Mutating a nanobody against rubrerythrin

An aspartate, with a tyrosine and a histidine close by on the same helix, marks this site on bacterial rubrerythrin. The binder is a 118-residue nanobody. Every structure and outcome here is a model's prediction, and none has been checked by experiment.

Target sequence: MSKLGGSKTEGNLKAAFAGESQANRRYLYFAQKADVEGYNDVATVFRSTAEGETGHAHGHLEFLEAVGDPATGLKIGGTSDNLKAAIAGETHEYTDMYPGMARTAREEGFDEIAEWFETLAKAEKSHAGRFQKALDTL

Starting nanobody: QVQLVETGGGLVQPGGSLKLSCAASGSTSSINVMGWYRQAPGKQRELVATMNKDGDSFSEDSVKGRFTISRDNAKNTVYLQMNSLKPEDTAVYYCNAFLKSKVFKFYWGQGTQVTVSS

Predicted structure:
Amino acid sequence: MSKLGGSKTEGNLKAAFAGESQANRRYLYFAQKADVEGYNDVATVFRSTAEGETGHAHGHLEFLEAVGDPATGLKIGGTSDNLKAAIAGETHEYTDMYPGMARTAREEGFDEIAEWFETLAKAEKSHAGRFQKALDTL
Amino acid sequence: QVQLVETGGGLVQPGGSLKLSCAASGSTSSINVMGWYRQAPGKQRELVATMNKDGDSFSEDSVKGRFTISRDNAKNTVYLQMNSLKPEDTAVYYCNAFLKSKVFKFYWGQGTQVTVSS
Repeated sequence: MSKLGGSKTEGNLKAAFAGESQANRRYLYFAQKADVEGYNDVATVFRSTAEGETGHAHGHLEFLEAVGDPATGLKIGGTSDNLKAAIAGETHEYTDMYPGMARTAREEGFDEIAEWFETLAKAEKSHAGRFQKALDTL
Repeated sequence: QVQLVETGGGLVQPGGSLKLSCAASGSTSSINVMGWYRQAPGKQRELVATMNKDGDSFSEDSVKGRFTISRDNAKNTVYLQMNSLKPEDTAVYYCNAFLKSKVFKFYWGQGTQVTVSS
């Protein structure tokens, strides 16, 4: 019996999802630079290619619904479950991830980057609150 | 699998101090973040302060400088030292534990009442 949970294929789906998502954001960032430099045709190529990366990422995520959210392990698929997973992920980010990253950045002498991480922790707390409101009004 | 017991609440005058304690028991080895939330009458539950097992903390701006969170990992206990208390701090204070493993889980205590009044 083939179970996706615990398989190498599950791990590959998670890695591919992360890679496609990263590529999407890199290409959107590159498109902005191309526009600023006056290469509007190139910006269009970056944006249209980024749309393809979104499609790939969503395809991976559709398979992962069978085993859980790649970020939190929580059930996903329906809006209520997706909101709970989003709240859990944002809560991890503002209570654990960004505070730890900020401390490391300060220890290494990157004070501006540490302040950036601290600012993002506050933003993630705000995101968690907005998702909680949305969940409460379903 | 994790139980949280808060102590240290009570009635205190404005400007006073209280120290809350929350001990975790059960399957505590995977607890990554412990902290405090509070809920005043008629309001939503809000974060007060959290600390991960590495000592990194996050707290609300309204309590910075007045409240200090600390954690004893060996005892699976988190503390909230509350100084310069104001009537606005009146609330039930809830301990929270976050377990970051394959599946994220949150556990809540029963709460302890803090009342700041003349």

Numbering runs sequentially along each chain, without an antibody scheme. All mutations are in the binder, and each design is built from and compared with the incumbent, the best design so far.

1. The Phe98Leu, Val103Thr, Phe104Ile variant shows improved predicted binding and becomes the incumbent. In CDR3, Leu98 keeps the contact with target His92 and adds Thr91. Thr103 still lies against the target's Gly73 and Leu74, while Ile104 preserves the backbone hydrogen bond to Thr72 and the packing on Thr72, Ala88 and His92. Aliphatic side chains may fit here better than rings, though no mutation is tested alone.

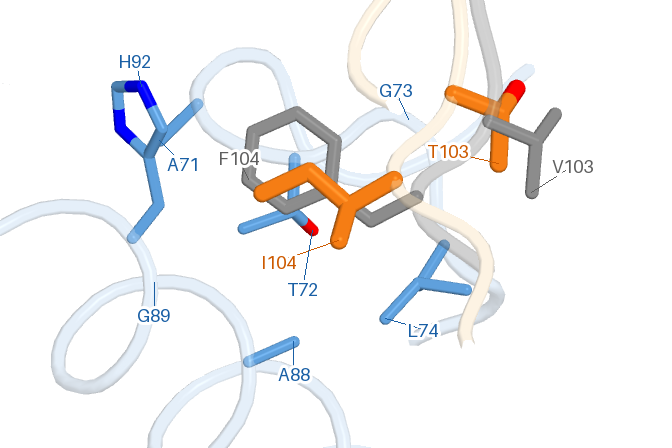
Phe104Ile and Val103Thr near target Thr72, Gly73, Leu74 and His92, with old side chains gray, new ones orange and target residues blue. The close-ups each come from a single predicted structure, whose polar contacts are dashed; the discussion ignores those that don't recur across predictions.

2. Should the binder carry Asn52His, Asp56Met and Lys102Asn, its predicted affinity falls sharply. The model cannot place it reliably. In the incumbent's CDR2, Asn52 hydrogen-bonds to target Asp96 and Asp56 forms a salt bridge with target Arg103. Disturbing these probably matters more than changing Lys102, which only grazes the target.

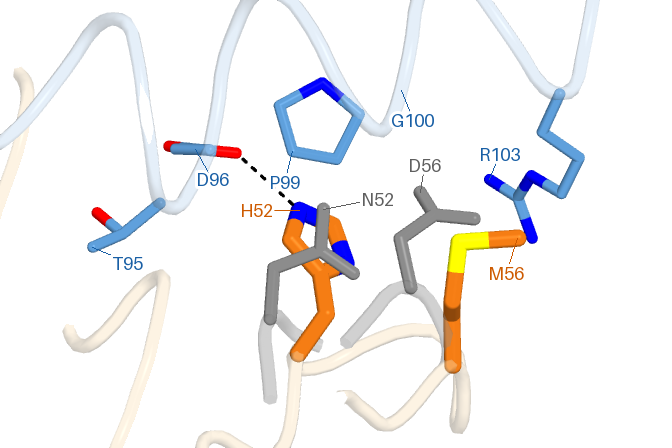
Asp56Met and Asn52His near target Asp96, Pro99 and Arg103.

3. As long as Ser57Met, Leu98Phe and Ile104Arg are included, the binder is expected to trail the incumbent badly. No dependable pose emerges. Ser57 has little contact to lose, and Phe98 was tolerated at the start. That points tentatively to Arg104, a long, charged residue where isoleucine nestled against target Ala88 and His92.

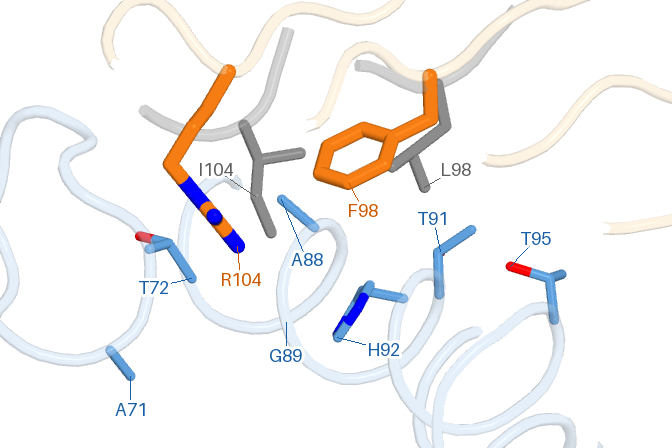
Ile104Arg and Leu98Phe laid onto the earlier pose, near target Ala88, Thr91 and His92.

4. The Asn32Arg mutant is predicted to bind more avidly than the incumbent, and replaces it. This CDR1 position trades a hydrogen bond to target Asp96 for a salt bridge and packing against the same residue. Pairing the carboxylate with a positive charge is the likely benefit.

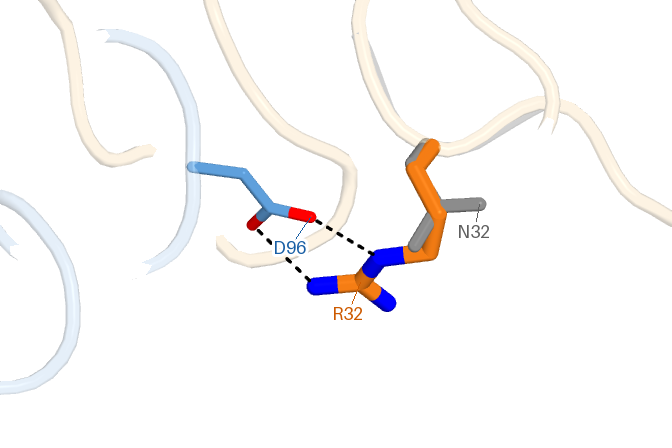
Asn32Arg beside target Asp96.

5. The Phe106Asn variant shows reduced binding in the model. Phe106 in CDR3 rests on target Ala88 and Thr91, whereas asparagine makes no lasting contact. A short, polar amide is probably a poor cover for their methyl groups.

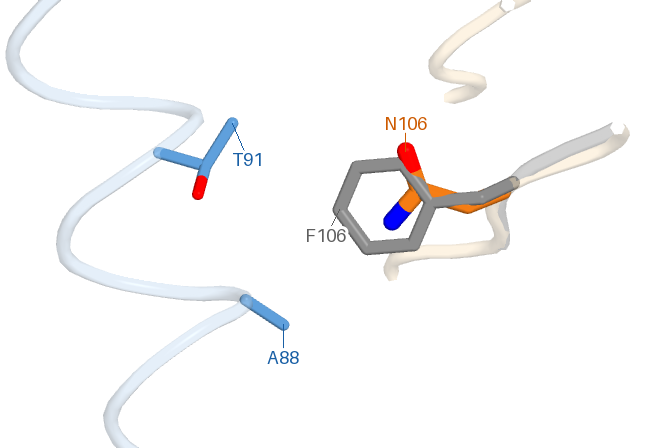
Phe106Asn beside target Ala88 and Thr91.

6. With Val33Leu, Asn52Tyr and Phe58Glu, expected affinity drops steeply. The model finds no convincing arrangement. Val33 had packed on target Thr95 and Asp96, Asn52 had hydrogen-bonded to Asp96's side chain and backbone, and Phe58 had lain against Tyr94, Ala121, Lys122 and Lys125. Crowding around the aspartate is one possible cause.

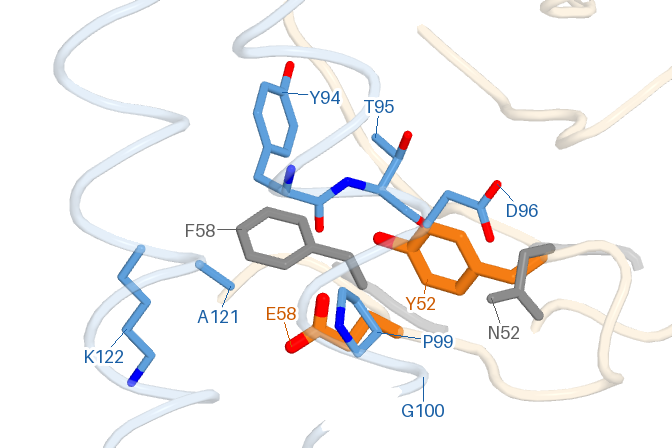
Phe58Glu and Asn52Tyr laid onto the earlier pose, near target Tyr94 and Asp96.

7. As long as Phe58Trp is present, the binder is predicted to underperform the incumbent. The bigger CDR2 ring keeps target Lys125 but loses Tyr94, Ala121 and Lys122, suggesting it fits poorly. Binder Asp54 gains a salt bridge to target Arg103, and binder Lys64 is no longer near the like-charged target Lys122, but these apparently fail to compensate.

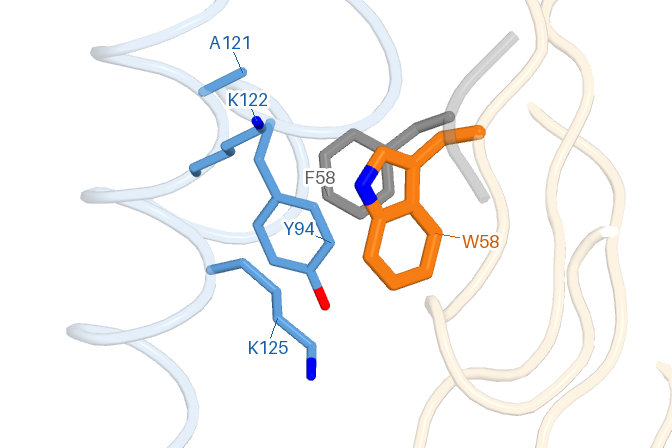
Phe58Trp among target Tyr94, Ala121, Lys122 and Lys125.

8. The Arg32Tyr mutant is expected to bind far less avidly than the incumbent. Tyrosine cannot form the salt bridge to target Asp96, and no reliable pose remains. Since neutral asparagine was tolerated here, the ring's bulk may matter as well as the lost charge.

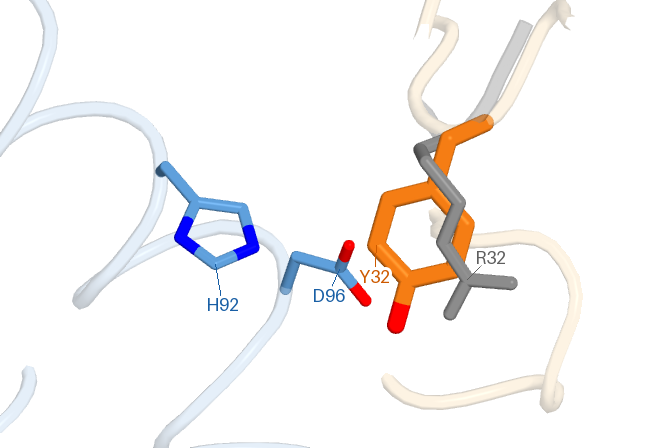
Arg32Tyr laid onto the earlier pose, near target His92 and Asp96.

9. The Arg32Asn, Phe58Tyr, Leu98Ile variant shows greatly reduced predicted binding. Its placement is uncertain. Reverting to Asn32 gives up the salt bridge to target Asp96, but that alone would only restore design 1. The added hydroxyl near target Tyr94 or the altered branching near Thr91 and His92 presumably contributes.

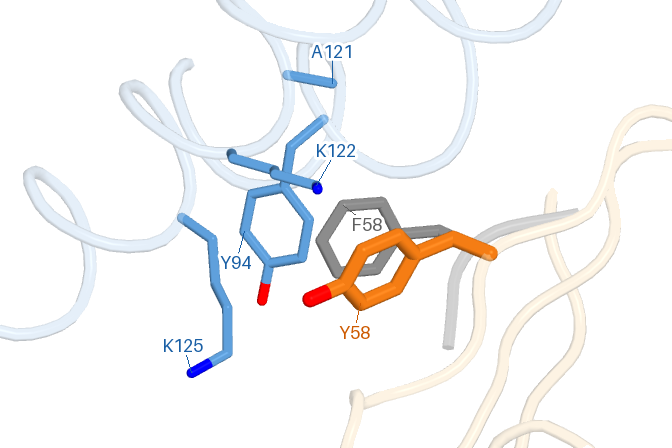
Phe58Tyr laid onto the earlier pose, near target Tyr94 and Lys125.

10. Should the binder carry Arg32Tyr, Lys100Tyr and Thr103Gly, its computed affinity plunges. It has no credible pose. Lys100 had leaned on target His92, and Thr103 on Gly73 and Leu74. Arg32Tyr does similar damage by itself, so little can be learned about the other two.

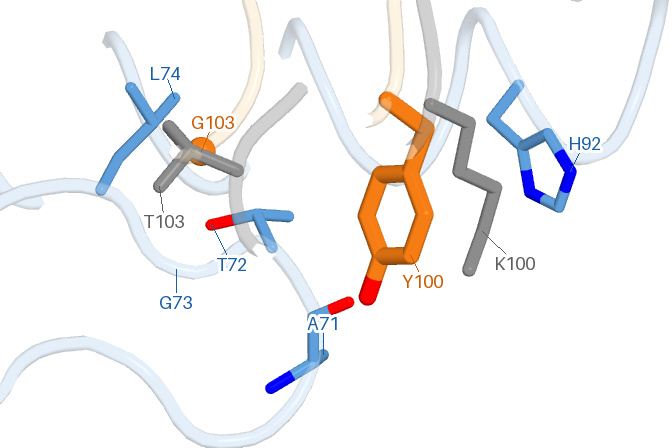
Thr103Gly and Lys100Tyr laid onto the earlier pose, near target Gly73, Leu74 and His92.

11. With Val33Asn, Asn52Tyr and Phe58Ile included, the binder is predicted to fall far behind the incumbent. The model cannot settle on a complex. These mutations replace residues that met the target's Tyr94, Thr95 and Asp96. Every replacement of Asn52 so far accompanies a large loss, which suggests that its small amide matters, although it is never changed alone.

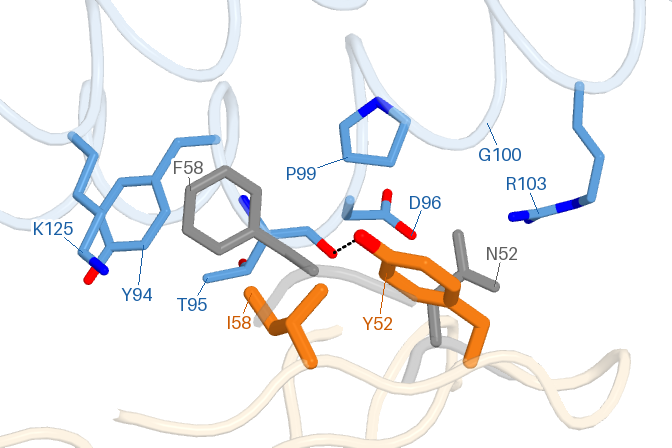
Asn52Tyr and Phe58Ile near target Tyr94, Thr95 and Asp96.

12. The Ser57Asp mutant is expected to bind about as well as the incumbent, which stays. Both side chains merely brush target Pro99, so the new charge in CDR2 seems to have little to act on.

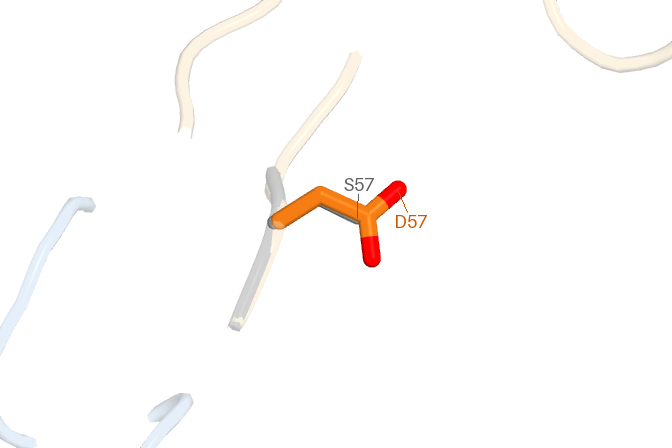
Ser57Asp, with no target residue close enough to draw.

13. The Leu98Tyr, Lys100Glu, Phe106Tyr variant shows much weaker modelled binding. No trustworthy pose is found. The original residues together cover target Ala88, Thr91 and His92. Extra bulk, new hydroxyls or the charge reversal could each disturb that patch.

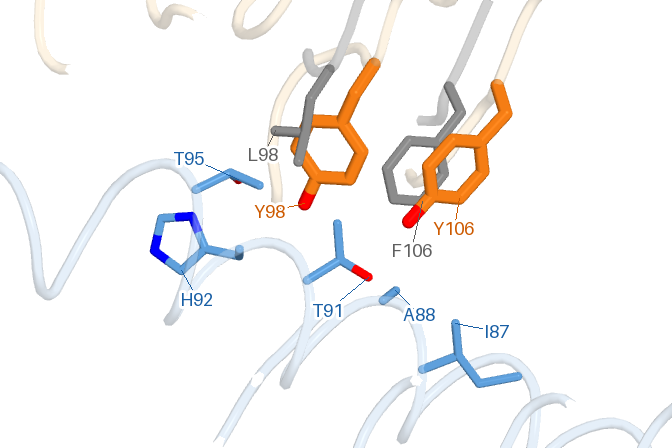
Phe106Tyr and Leu98Tyr near target Ala88, Thr91 and His92.

14. Should the binder carry Phe58Val, Lys105Glu and Phe106Leu, its predicted affinity rises greatly, and this design becomes the incumbent. Val58 leaves the ring's former partners for target Pro99, Leu106 keeps only target Thr91, and Glu105 skims target Leu74, on which Thr103 no longer packs. In the framework, Tyr37 gains a hydrogen bond to target Tyr94, Leu47 reaches target Lys125, and Lys64 is clear of target Lys122. Smaller side chains may let the framework settle closer, but the credit belongs to the set.

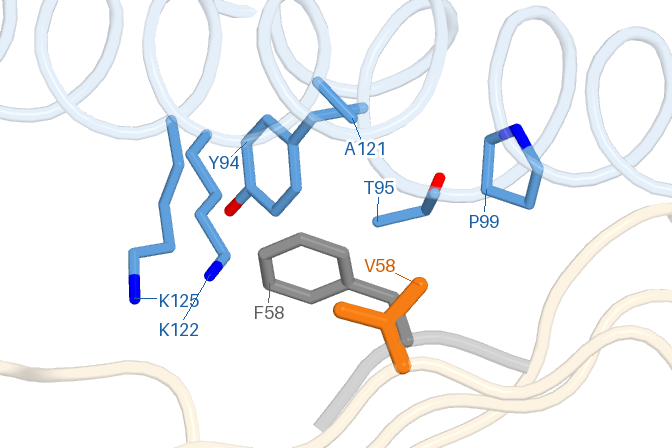
Phe58Val near target Tyr94, Pro99 and Lys125.

15. As long as Leu98Thr is included, the binder is expected to underperform the incumbent. Leucine packs on target Thr91 and His92, while threonine hardly reaches Thr91. It is probably too short and polar to fill the space.

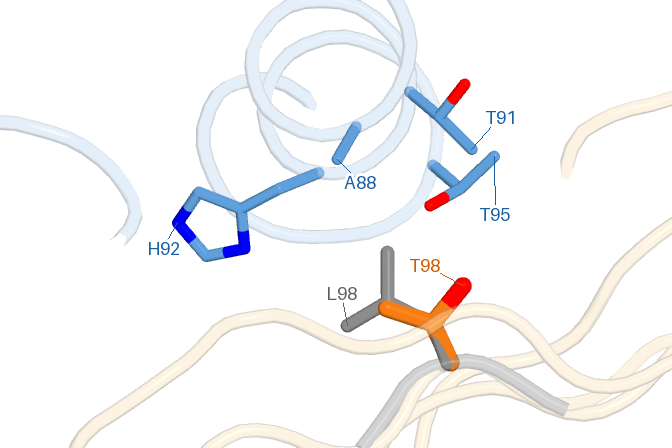
Leu98Thr beside target Thr91 and His92.

16. The Ser57Ile, Val58Ile, Thr103Gly mutant is predicted to bind less avidly than the incumbent. Position 57 stays out of contact, and Ile58 adds target Tyr94 to Pro99. Gly103 gives up target Gly73 and only grazes Thr72. Binder Leu106 shifts from target Thr91 to Ala88, and binder Arg32 gains packing on target Asp96. With gains and losses mixed, the contacts offer no clear explanation.

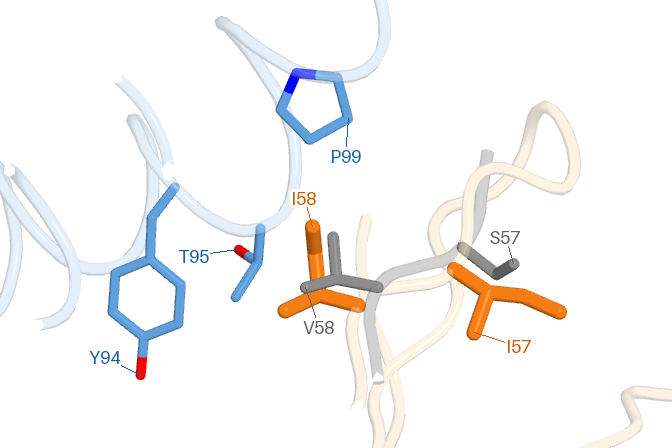
Val58Ile and Ser57Ile near target Tyr94, Thr95 and Pro99.

Design 14 is the best overall, with a confidently modelled interface and far better predicted binding than the start. It carries Asn32Arg, Phe58Val, Phe98Leu, Val103Thr, Phe104Ile, Lys105Glu and Phe106Leu.

Final nanobody: QVQLVETGGGLVQPGGSLKLSCAASGSTSSIRVMGWYRQAPGKQRELVATMNKDGDSVSEDSVKGRFTISRDNAKNTVYLQMNSLKPEDTAVYYCNALLKSKTIELYWGQGTQVTVSS

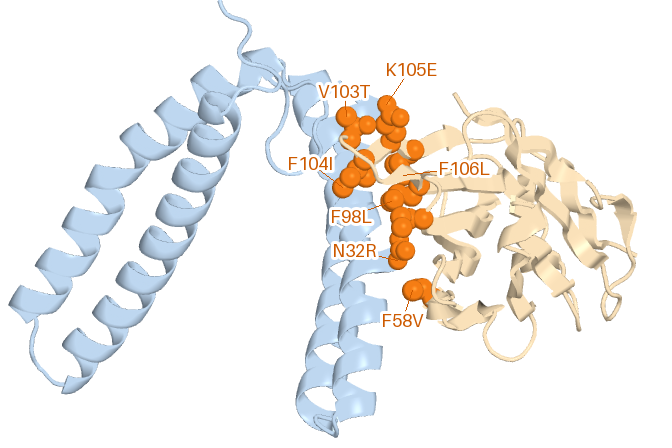
The final complex, with the target pale blue, the binder pale orange and the side chains that differ from the start as orange spheres.

The predictions favor meeting the target's Asp96 with a positive charge and a small hydrogen-bonding amide, from binder Arg32 and Asn52, with Val33 packed alongside. In the best design, acidic binder residues answer the target's basic ones: Asp54 and Asp56 pair with Arg103, and Glu60 with Lys125. Binder Tyr37 and Leu47 engage target Tyr94, and compact Val58 sits on target Pro99.

Over the target's Ala88, Thr91 and His92, the models favor medium aliphatic side chains at binder positions 98, 104 and 106, with the backbone of 104 bonded to target Thr72. They disfavor tyrosine at 32, tryptophan at 58, and short polar residues at 98 or 106. Rings at 52 and arginine at 104 also look risky, though that evidence comes only from combined mutations.